# Shaping a nanobody against a lipocalin-like protein

The target was a lipocalin-like domain-containing protein from Segatella copri, possibly a single domain of it. The binding site lay largely on its strands and adjoining loops, where hydrophobic side chains mingle with charged ones. None of these nanobodies was made or assayed, so all structures and binding effects are predictions.

Target sequence: MKTNIVGTWELTHIKGWYWADDEDESHITVDKSPESDDKFRFSLNANGGCIWYDYDAGTWKSYSGITKYELNANILIIKDSYSSGDETDWQTCKRFKIVSIKGNTMICTVCLMDEGDTERLHLRKDKY

Starting nanobody: EVQLVESGGGLVQAGGSLRLSCVASGIIFRLSAMAWYRQPPGNERDWVATIESRRTKYADSVKGRFTVSRDNAKNTLYLQMNSLEPEDTATYYCWDPDGDIWGQGTLVTVSS

The predicted pose of the binder on its target:
């Protein structure tokens, strides 16, 4: 899995469903391309390095502190650095559950507190 | 670094309303599940509300009175509290489960 994860990945589609509310057992279907405030990219390097990008006002902008990732089974963990005394430490800032990686396509979900993974994020590996 | 900062607490009379904010930095906010907890004086921290992706969930004691929401453009989580009761008096915290990070809290006091 780690070798297949190396590269630059971009969110290209959101597909699935979510509950209408906590008292209603009906669900709302989602099948759409990302809007501007949904868009993200990340680059994962073979040495554990990471760059995270948000889309802001028509421009991709990177997070300078988010420079590391870990893969624990099928959980991709994105980490931000912080100072603790004289040392640099690492803190989880995002977790994804990887459903599959097939060729240049990754399907994942965000890790939720109480519910199973119902919205699937479709990411495509950038050739560059 | 990841930080969560709550604000908007204060003194309010029973039946009143208050809106809390939690500004996040250093997290990938637009994809995060986020939660509100509260700690009444001398008690343990209790779950209040969660917003995941597009779904909200509430503790029974606040349903119909409190509304959690988010503004991804401002990296801000909100808690709108209506019909406040003295039992709602507590320090309110926001929580990022991915990083297991808590804010410093904001005190809400509801007087009778």
């Amino acid at each position: 899995m780690k070798t297949n994860i190396v590269g630059t990945w971009e969110l290209t589609h959101i597909k699935g469903w979510y509950w209408a509310d906590d008292e209603d057992e009906s669900h709302i279907t989602v099948d759409k391309s990302p809007e501007s405030d949904d868009k993200f990219r990340f680059s994962l390097n073979a040495n554990g390095g990471c760059i995270w990008y948000d889309y802001d006002a028509g421009t991709w902008k990177s997070y300078s502190g988010i420079t590391k990732y870990e893969l624990n089974a099928n959980i991709l963990i994105i980490k931000d650095s912080y100072s603790s005394g004289d040392e640099t430490d690492w803190q989880t800032c995002k977790r994804f559950k990887i459903v599959s990686i097939k060729g240049n396509t990754m399907i994942c979900t965000v890790c939720l507190m109480d519910e199973g993974d119902t919205e699937r994020l479709h990411l495509r590996k950038d050739k560059y | 670094e990841v930080q969560l900062v709550e604000s908007g607490g204060g003194l309010v009379q029973a039946g009143g309303s208050l809106r809390l904010s939690c500004v996040a930095s250093g997290i990938i906010f637009r994809l995060s599940a986020m939660a509100w907890y509260r700690q009444p004086p001398g008690n343990e921290r209790d779950w209040v509300a969660t917003i995941e992706s597009r779904r909200t969930k509430y503790a029974d004691s606040v349903k119909g009175r409190f509304t959690v929401s988010r503004d991804n453009a401002k990296n801000t989580l909100y808690l709108q509290m209506n019909s406040l009761e003295p039992e709602d008096t507590a320090t309110y915290y926001c929580w990022d489960p991915d990083g297991d990070i808590w804010g410093q809290g904001t005190l809400v006091t509801v007087s009778s």

Numbering runs sequentially along each chain rather than following an antibody scheme. Initially, the binder's CDR1 loop lay against target Phe40, Trp52 and Lys94, CDR2 reached Glu119, and CDR3 met Lys94 and Arg95. Every mutation was made in the binder, and each variant was compared with the working design, the best found up to that point.

## CDR1 and its surroundings

Mutating serine 32 to tyrosine weakened predicted binding. Ser32 had only grazed target Lys94, and the variant could not be placed reliably on the target. There may have been no room for a ring.

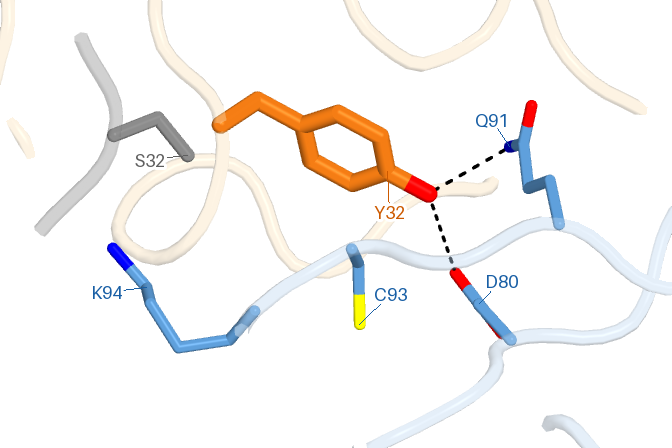
Serine 32 to tyrosine near target Cys93 and Lys94, with the old side chain gray, the new one orange and target residues blue. Only one of the repeated predictions is pictured each time, with dashes for its possible hydrogen bonds; the text counts only contacts that most of the models share.

Combining isoleucine 27 to proline, arginine 30 to serine and lysine 57 to alanine was predicted to destabilize the complex. No dependable pose emerged. Proline restricts the backbone, and alanine could not preserve the salt bridge to target Asp114, but the effects could not be separated.

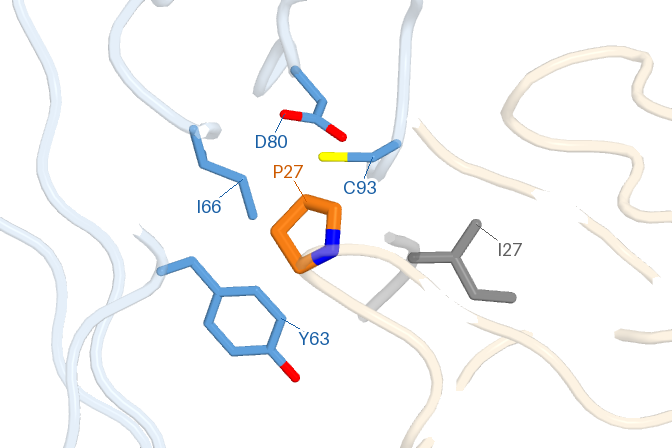
Isoleucine 27 to proline, laid onto the earlier pose near target Tyr63 and Cys93.

With phenylalanine 29 changed to tryptophan, predicted binding went up. Phe29 had made no lasting contact, whereas the larger indole packed against target Phe40, Trp52, Lys94, Val110 and Leu121. Reaching this hydrophobic patch apparently outweighed the packing lost by neighboring Ile28. This variant became the working design.

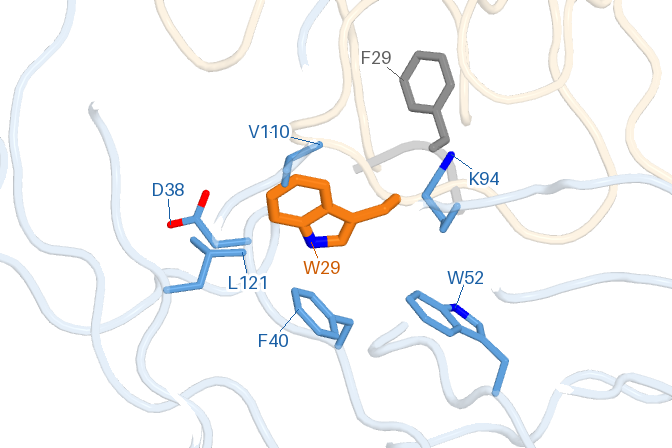
Phenylalanine 29 to tryptophan among target Phe40, Trp52 and Leu121, with the old binder laid onto the new pose.

The variant carrying tryptophan 29 to leucine, serine 32 to isoleucine and arginine 54 to glutamate was predicted to bind far worse. Its pose was uncertain. It gave up the indole and reversed a charge that had paired with target Asp38 and Glu119, and any of the mutations could have contributed.

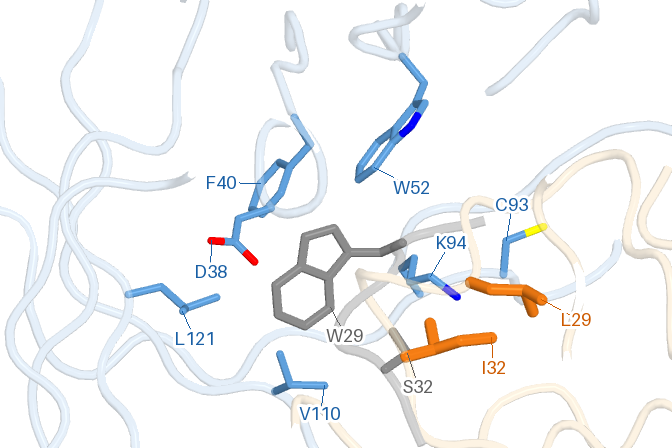
Tryptophan 29 to leucine and serine 32 to isoleucine, laid onto the earlier pose near target Trp52, Lys94 and Val110.

Together, arginine 30 to serine, leucine 31 to tyrosine and glutamate 52 to isoleucine stabilized the modelled complex. The pose shifted, and Ser30, replacing an arginine that scarcely made contact, packed on target Asp38 and Phe40 and hydrogen-bonded to the backbone of Lys39. Tyr31 extended leucine's contact with target Asp38 to Ile14 and Leu121, and hydrogen-bonded to Glu119. Ile52 removed a negative charge beside target Asp114 and Glu115. The credit belonged to the set, and all three entered the working design.

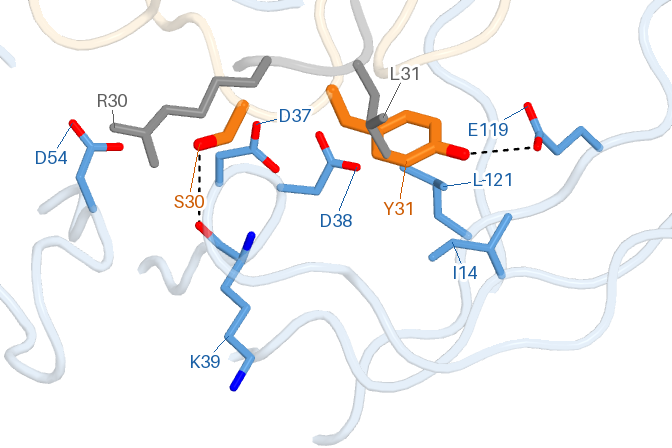
Leucine 31 to tyrosine and arginine 30 to serine near target Ile14, Asp38, Lys39 and Glu119.

When isoleucine 28 was changed to asparagine, predicted binding went down. Ile28 had packed on target Trp52, Ile66, Cys93 and Lys94. Asparagine hydrogen-bonded to target Asp54 instead, apparently a poor exchange for that nonpolar contact.

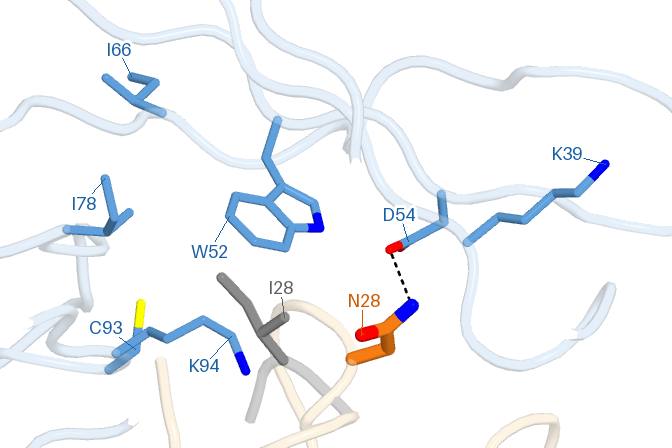
Isoleucine 28 to asparagine near target Trp52, Asp54 and Cys93.

A variant with tyrosine 31 to arginine, alanine 33 to isoleucine and glycine 99 to leucine had much weaker predicted binding. It yielded no trustworthy pose. Losing the ring that lay on target Ile14 and Leu121 may have mattered, as may enlarging two small residues.

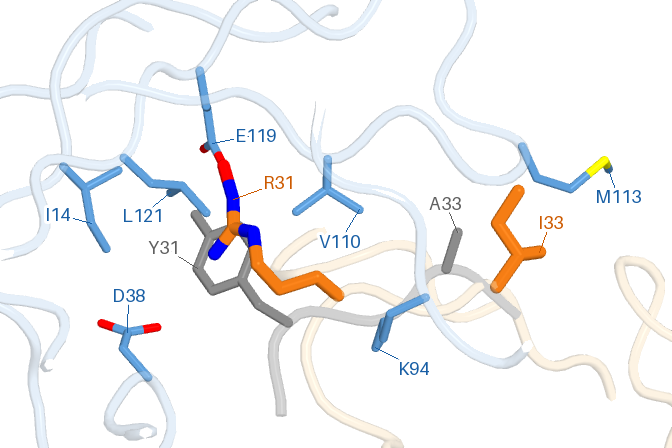
Tyrosine 31 to arginine and alanine 33 to isoleucine near target Ile14, Val110 and Met113.

Mutating tyrosine 31 to phenylalanine destabilized the predicted complex. The ring kept its packing and also reached target Leu11, but the hydrogen bond to target Glu119 disappeared. The hydroxyl thus seemed useful where hydrophobic surface bordered acidic residues.

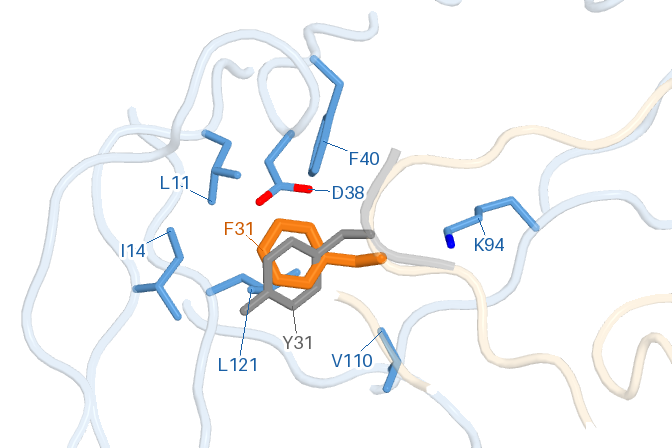
Tyrosine 31 to phenylalanine near target Leu11, Ile14, Asp38 and Leu121.

## CDR2 and CDR1 at the acidic edge

Changing arginine 55 to serine lowered predicted binding. Arg55 had packed on target Tyr18 and formed a salt bridge with Asp117, while serine offered only a hydrogen bond to the backbone of Trp19. The pose shifted and binder residues 30 and 31 lost contacts, suggesting that the arginine helped hold CDR1 in place.

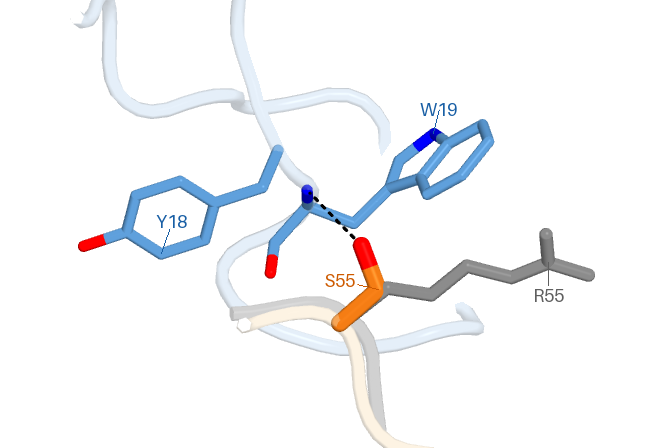
Arginine 55 to serine near target Tyr18 and Trp19, with the old binder laid onto the new pose.

The variant with tyrosine 31 to arginine alone was predicted to bind worse. Arginine formed salt bridges with target Asp38 and Glu119, but approached the like-charged Lys32 and lost the Leu121 packing and the backbone bond to Lys94. The pose moved, costing the binder's Ser30 its backbone contacts. Charge pairing apparently could not replace the fit of tyrosine.

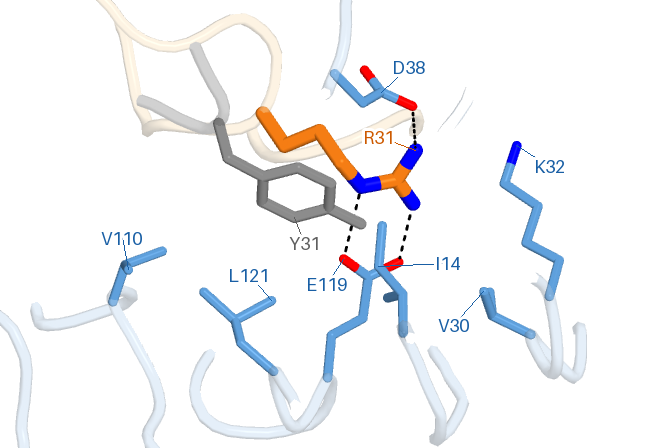
Tyrosine 31 to arginine near target Lys32, Asp38 and Glu119.

Combining tyrosine 31 to leucine, serine 53 to aspartate and lysine 57 to leucine was predicted to destabilize the complex greatly. No credible pose was found. Ser53 had hydrogen-bonded to target Asp38, which aspartate might repel, although the loss of the tyrosine or of the lysine beside target Asp21 could also have been responsible.

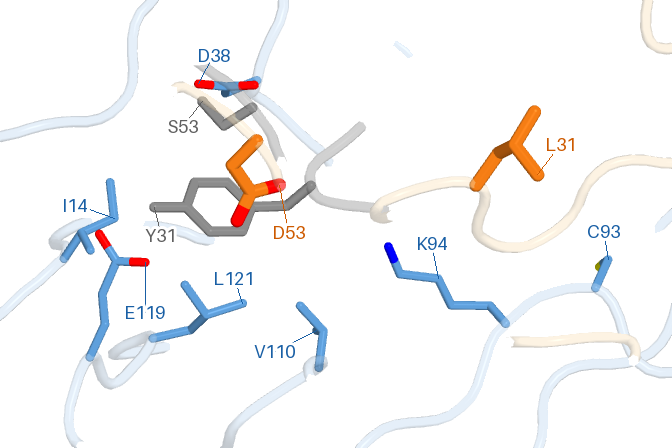
Tyrosine 31 to leucine and serine 53 to aspartate, laid onto the earlier pose near target Asp38 and Glu119.

## Around the target's strands and adjoining loops

With serine 30 changed to histidine, predicted binding fell. Histidine retained serine's contacts and added packing on target Trp52 and Asp54. However, the binder's Tyr31 lost its bond to target Glu119, and its Arg54 no longer packed on Glu35. The larger residue may have disturbed the surrounding fit.

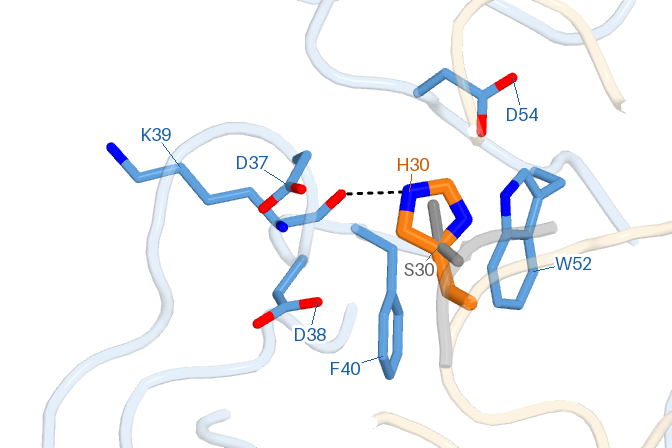
Serine 30 to histidine near target Asp38, Phe40, Trp52 and Asp54.

The alanine 33 to serine variant was predicted to bind better. Alanine had made no persistent contact, whereas serine hydrogen-bonded to the backbone of target Cys111 and packed on Cys111 and Leu112. The binder's Tyr31 also gained a backbone bond to target Asp38 and packing on Met113. A small hydroxyl group seemed well suited to the exposed backbone, and Ser33 joined the working design.

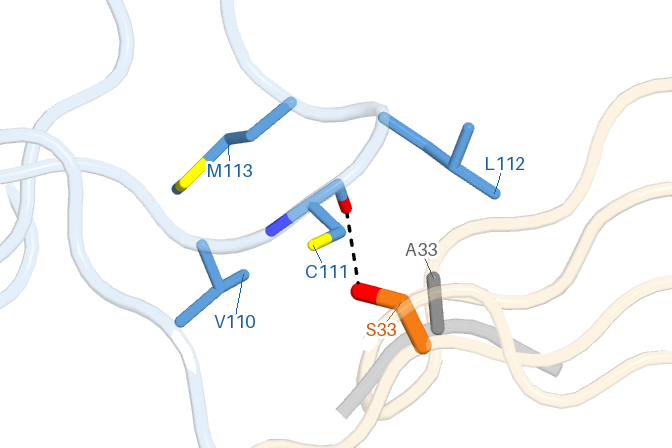
Alanine 33 to serine near target Cys111 and Leu112.

Mutating aspartate 98 to glutamate in CDR3 strongly destabilized the modelled complex. Asp98 had packed on target Cys93 and Lys94 and hydrogen-bonded with Arg95. Glutamate gained a salt bridge to that arginine but lost the bond made by its own backbone. The pose shifted and CDR1 shed contacts, so the extra methylene probably pushed the binder out of register.

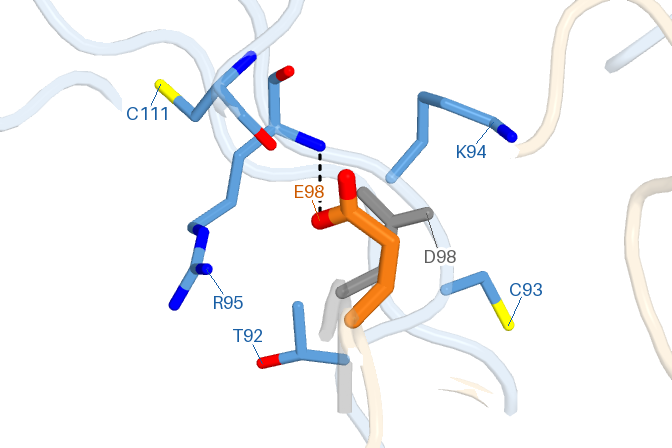
Aspartate 98 to glutamate near target Cys93, Lys94 and Arg95.

When arginine 54 was changed to lysine, predicted binding stayed about the same. Lysine preserved the salt bridges to target Asp37 and Asp38 and added another to Glu35. Either positive side chain seemed to suit this acidic cluster, and the working design kept arginine.

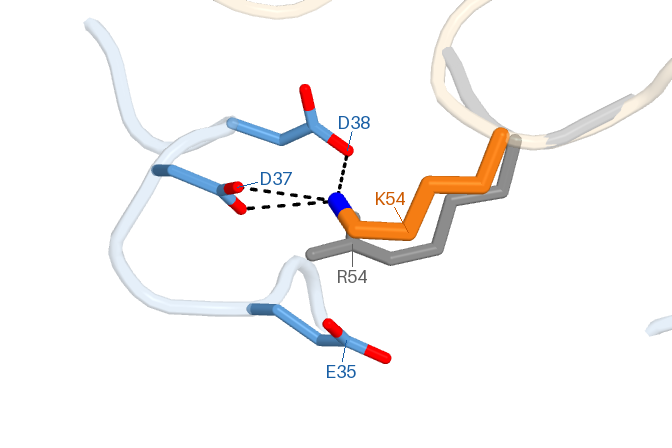
Arginine 54 to lysine near target Glu35, Asp37 and Asp38.

The isoleucine 28 to serine variant was predicted to bind far worse. Like asparagine, serine hydrogen-bonded to target Asp54 while giving up the packing on Trp52, Cys93 and Lys94. The binder's Ile27 took over some of that surface, evidently without compensating. Both results pointed to a need for nonpolar bulk at position 28.

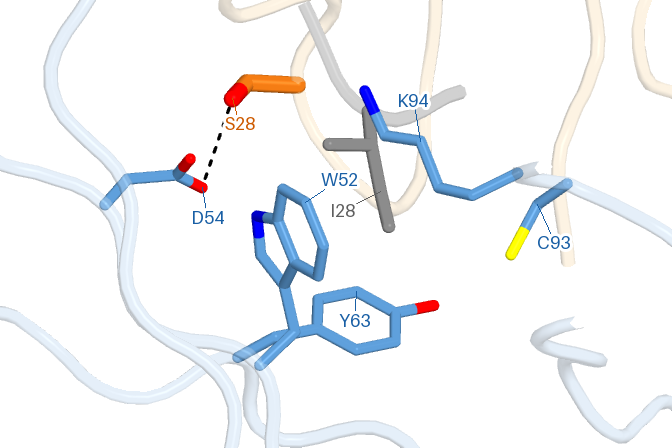
Isoleucine 28 to serine near target Trp52, Asp54 and Cys93.

Changing serine 33 to threonine was predicted to destabilize the complex. The hydrogen bond to target Cys111 survived, but packing on Leu112 was lost, and the binder's Tyr31 no longer reached target Met113. The added methyl group probably hindered a close approach.

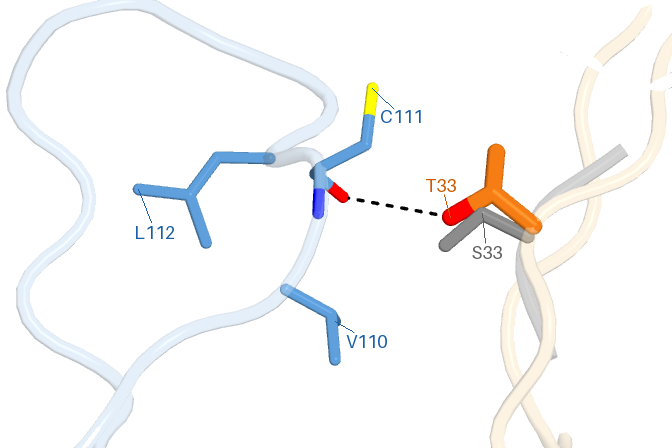
Serine 33 to threonine near target Cys111 and Leu112.

## The complete interface

The best design carried phenylalanine 29 to tryptophan, arginine 30 to serine, leucine 31 to tyrosine, alanine 33 to serine and glutamate 52 to isoleucine. It was predicted to bind far better than the starting nanobody, with a confidently modelled interface.

Final nanobody: EVQLVESGGGLVQAGGSLRLSCVASGIIWSYSSMAWYRQPPGNERDWVATIISRRTKYADSVKGRFTVSRDNAKNTLYLQMNSLEPEDTATYYCWDPDGDIWGQGTLVTVSS

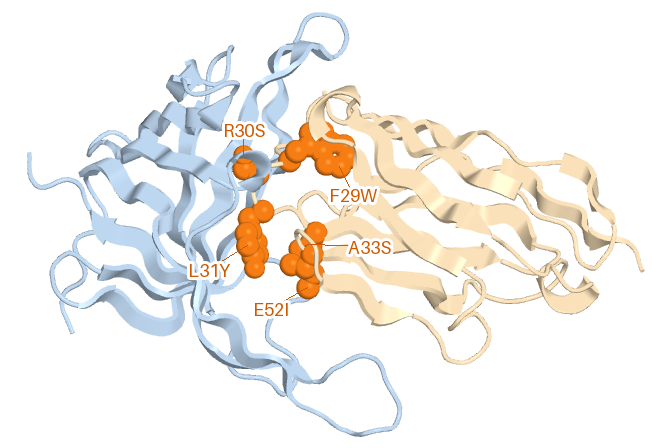
The final complex, with the target pale blue, the binder pale orange and side chains that differ from the start as orange spheres.

The predictions favored a closely fitted CDR1. Binder position 28 needed a hydrophobic side chain against target Trp52 and Cys93. Tryptophan helped at 29, although it made no steady target contact in the final model, leaving its eventual role uncertain. At 31, tyrosine was preferred for covering target Ile14 and Leu121 beside acidic residues, even though its bond to Glu119 did not persist. Serine suited positions 30 and 33, where it could hydrogen-bond to target backbone.

Around this core, the models favored positive charge at binder positions 54 and 55, facing target Asp37, Asp38, Asp117 and Glu119, and the short aspartate at 98 against target Arg95. Isoleucine at 52 packed on target Leu112 and Met113, though its contribution was never isolated. The predictions argued against polar replacements at 28, larger residues at 30, 32, 33 or 98, and new salt bridges gained at the expense of packing and backbone hydrogen bonds.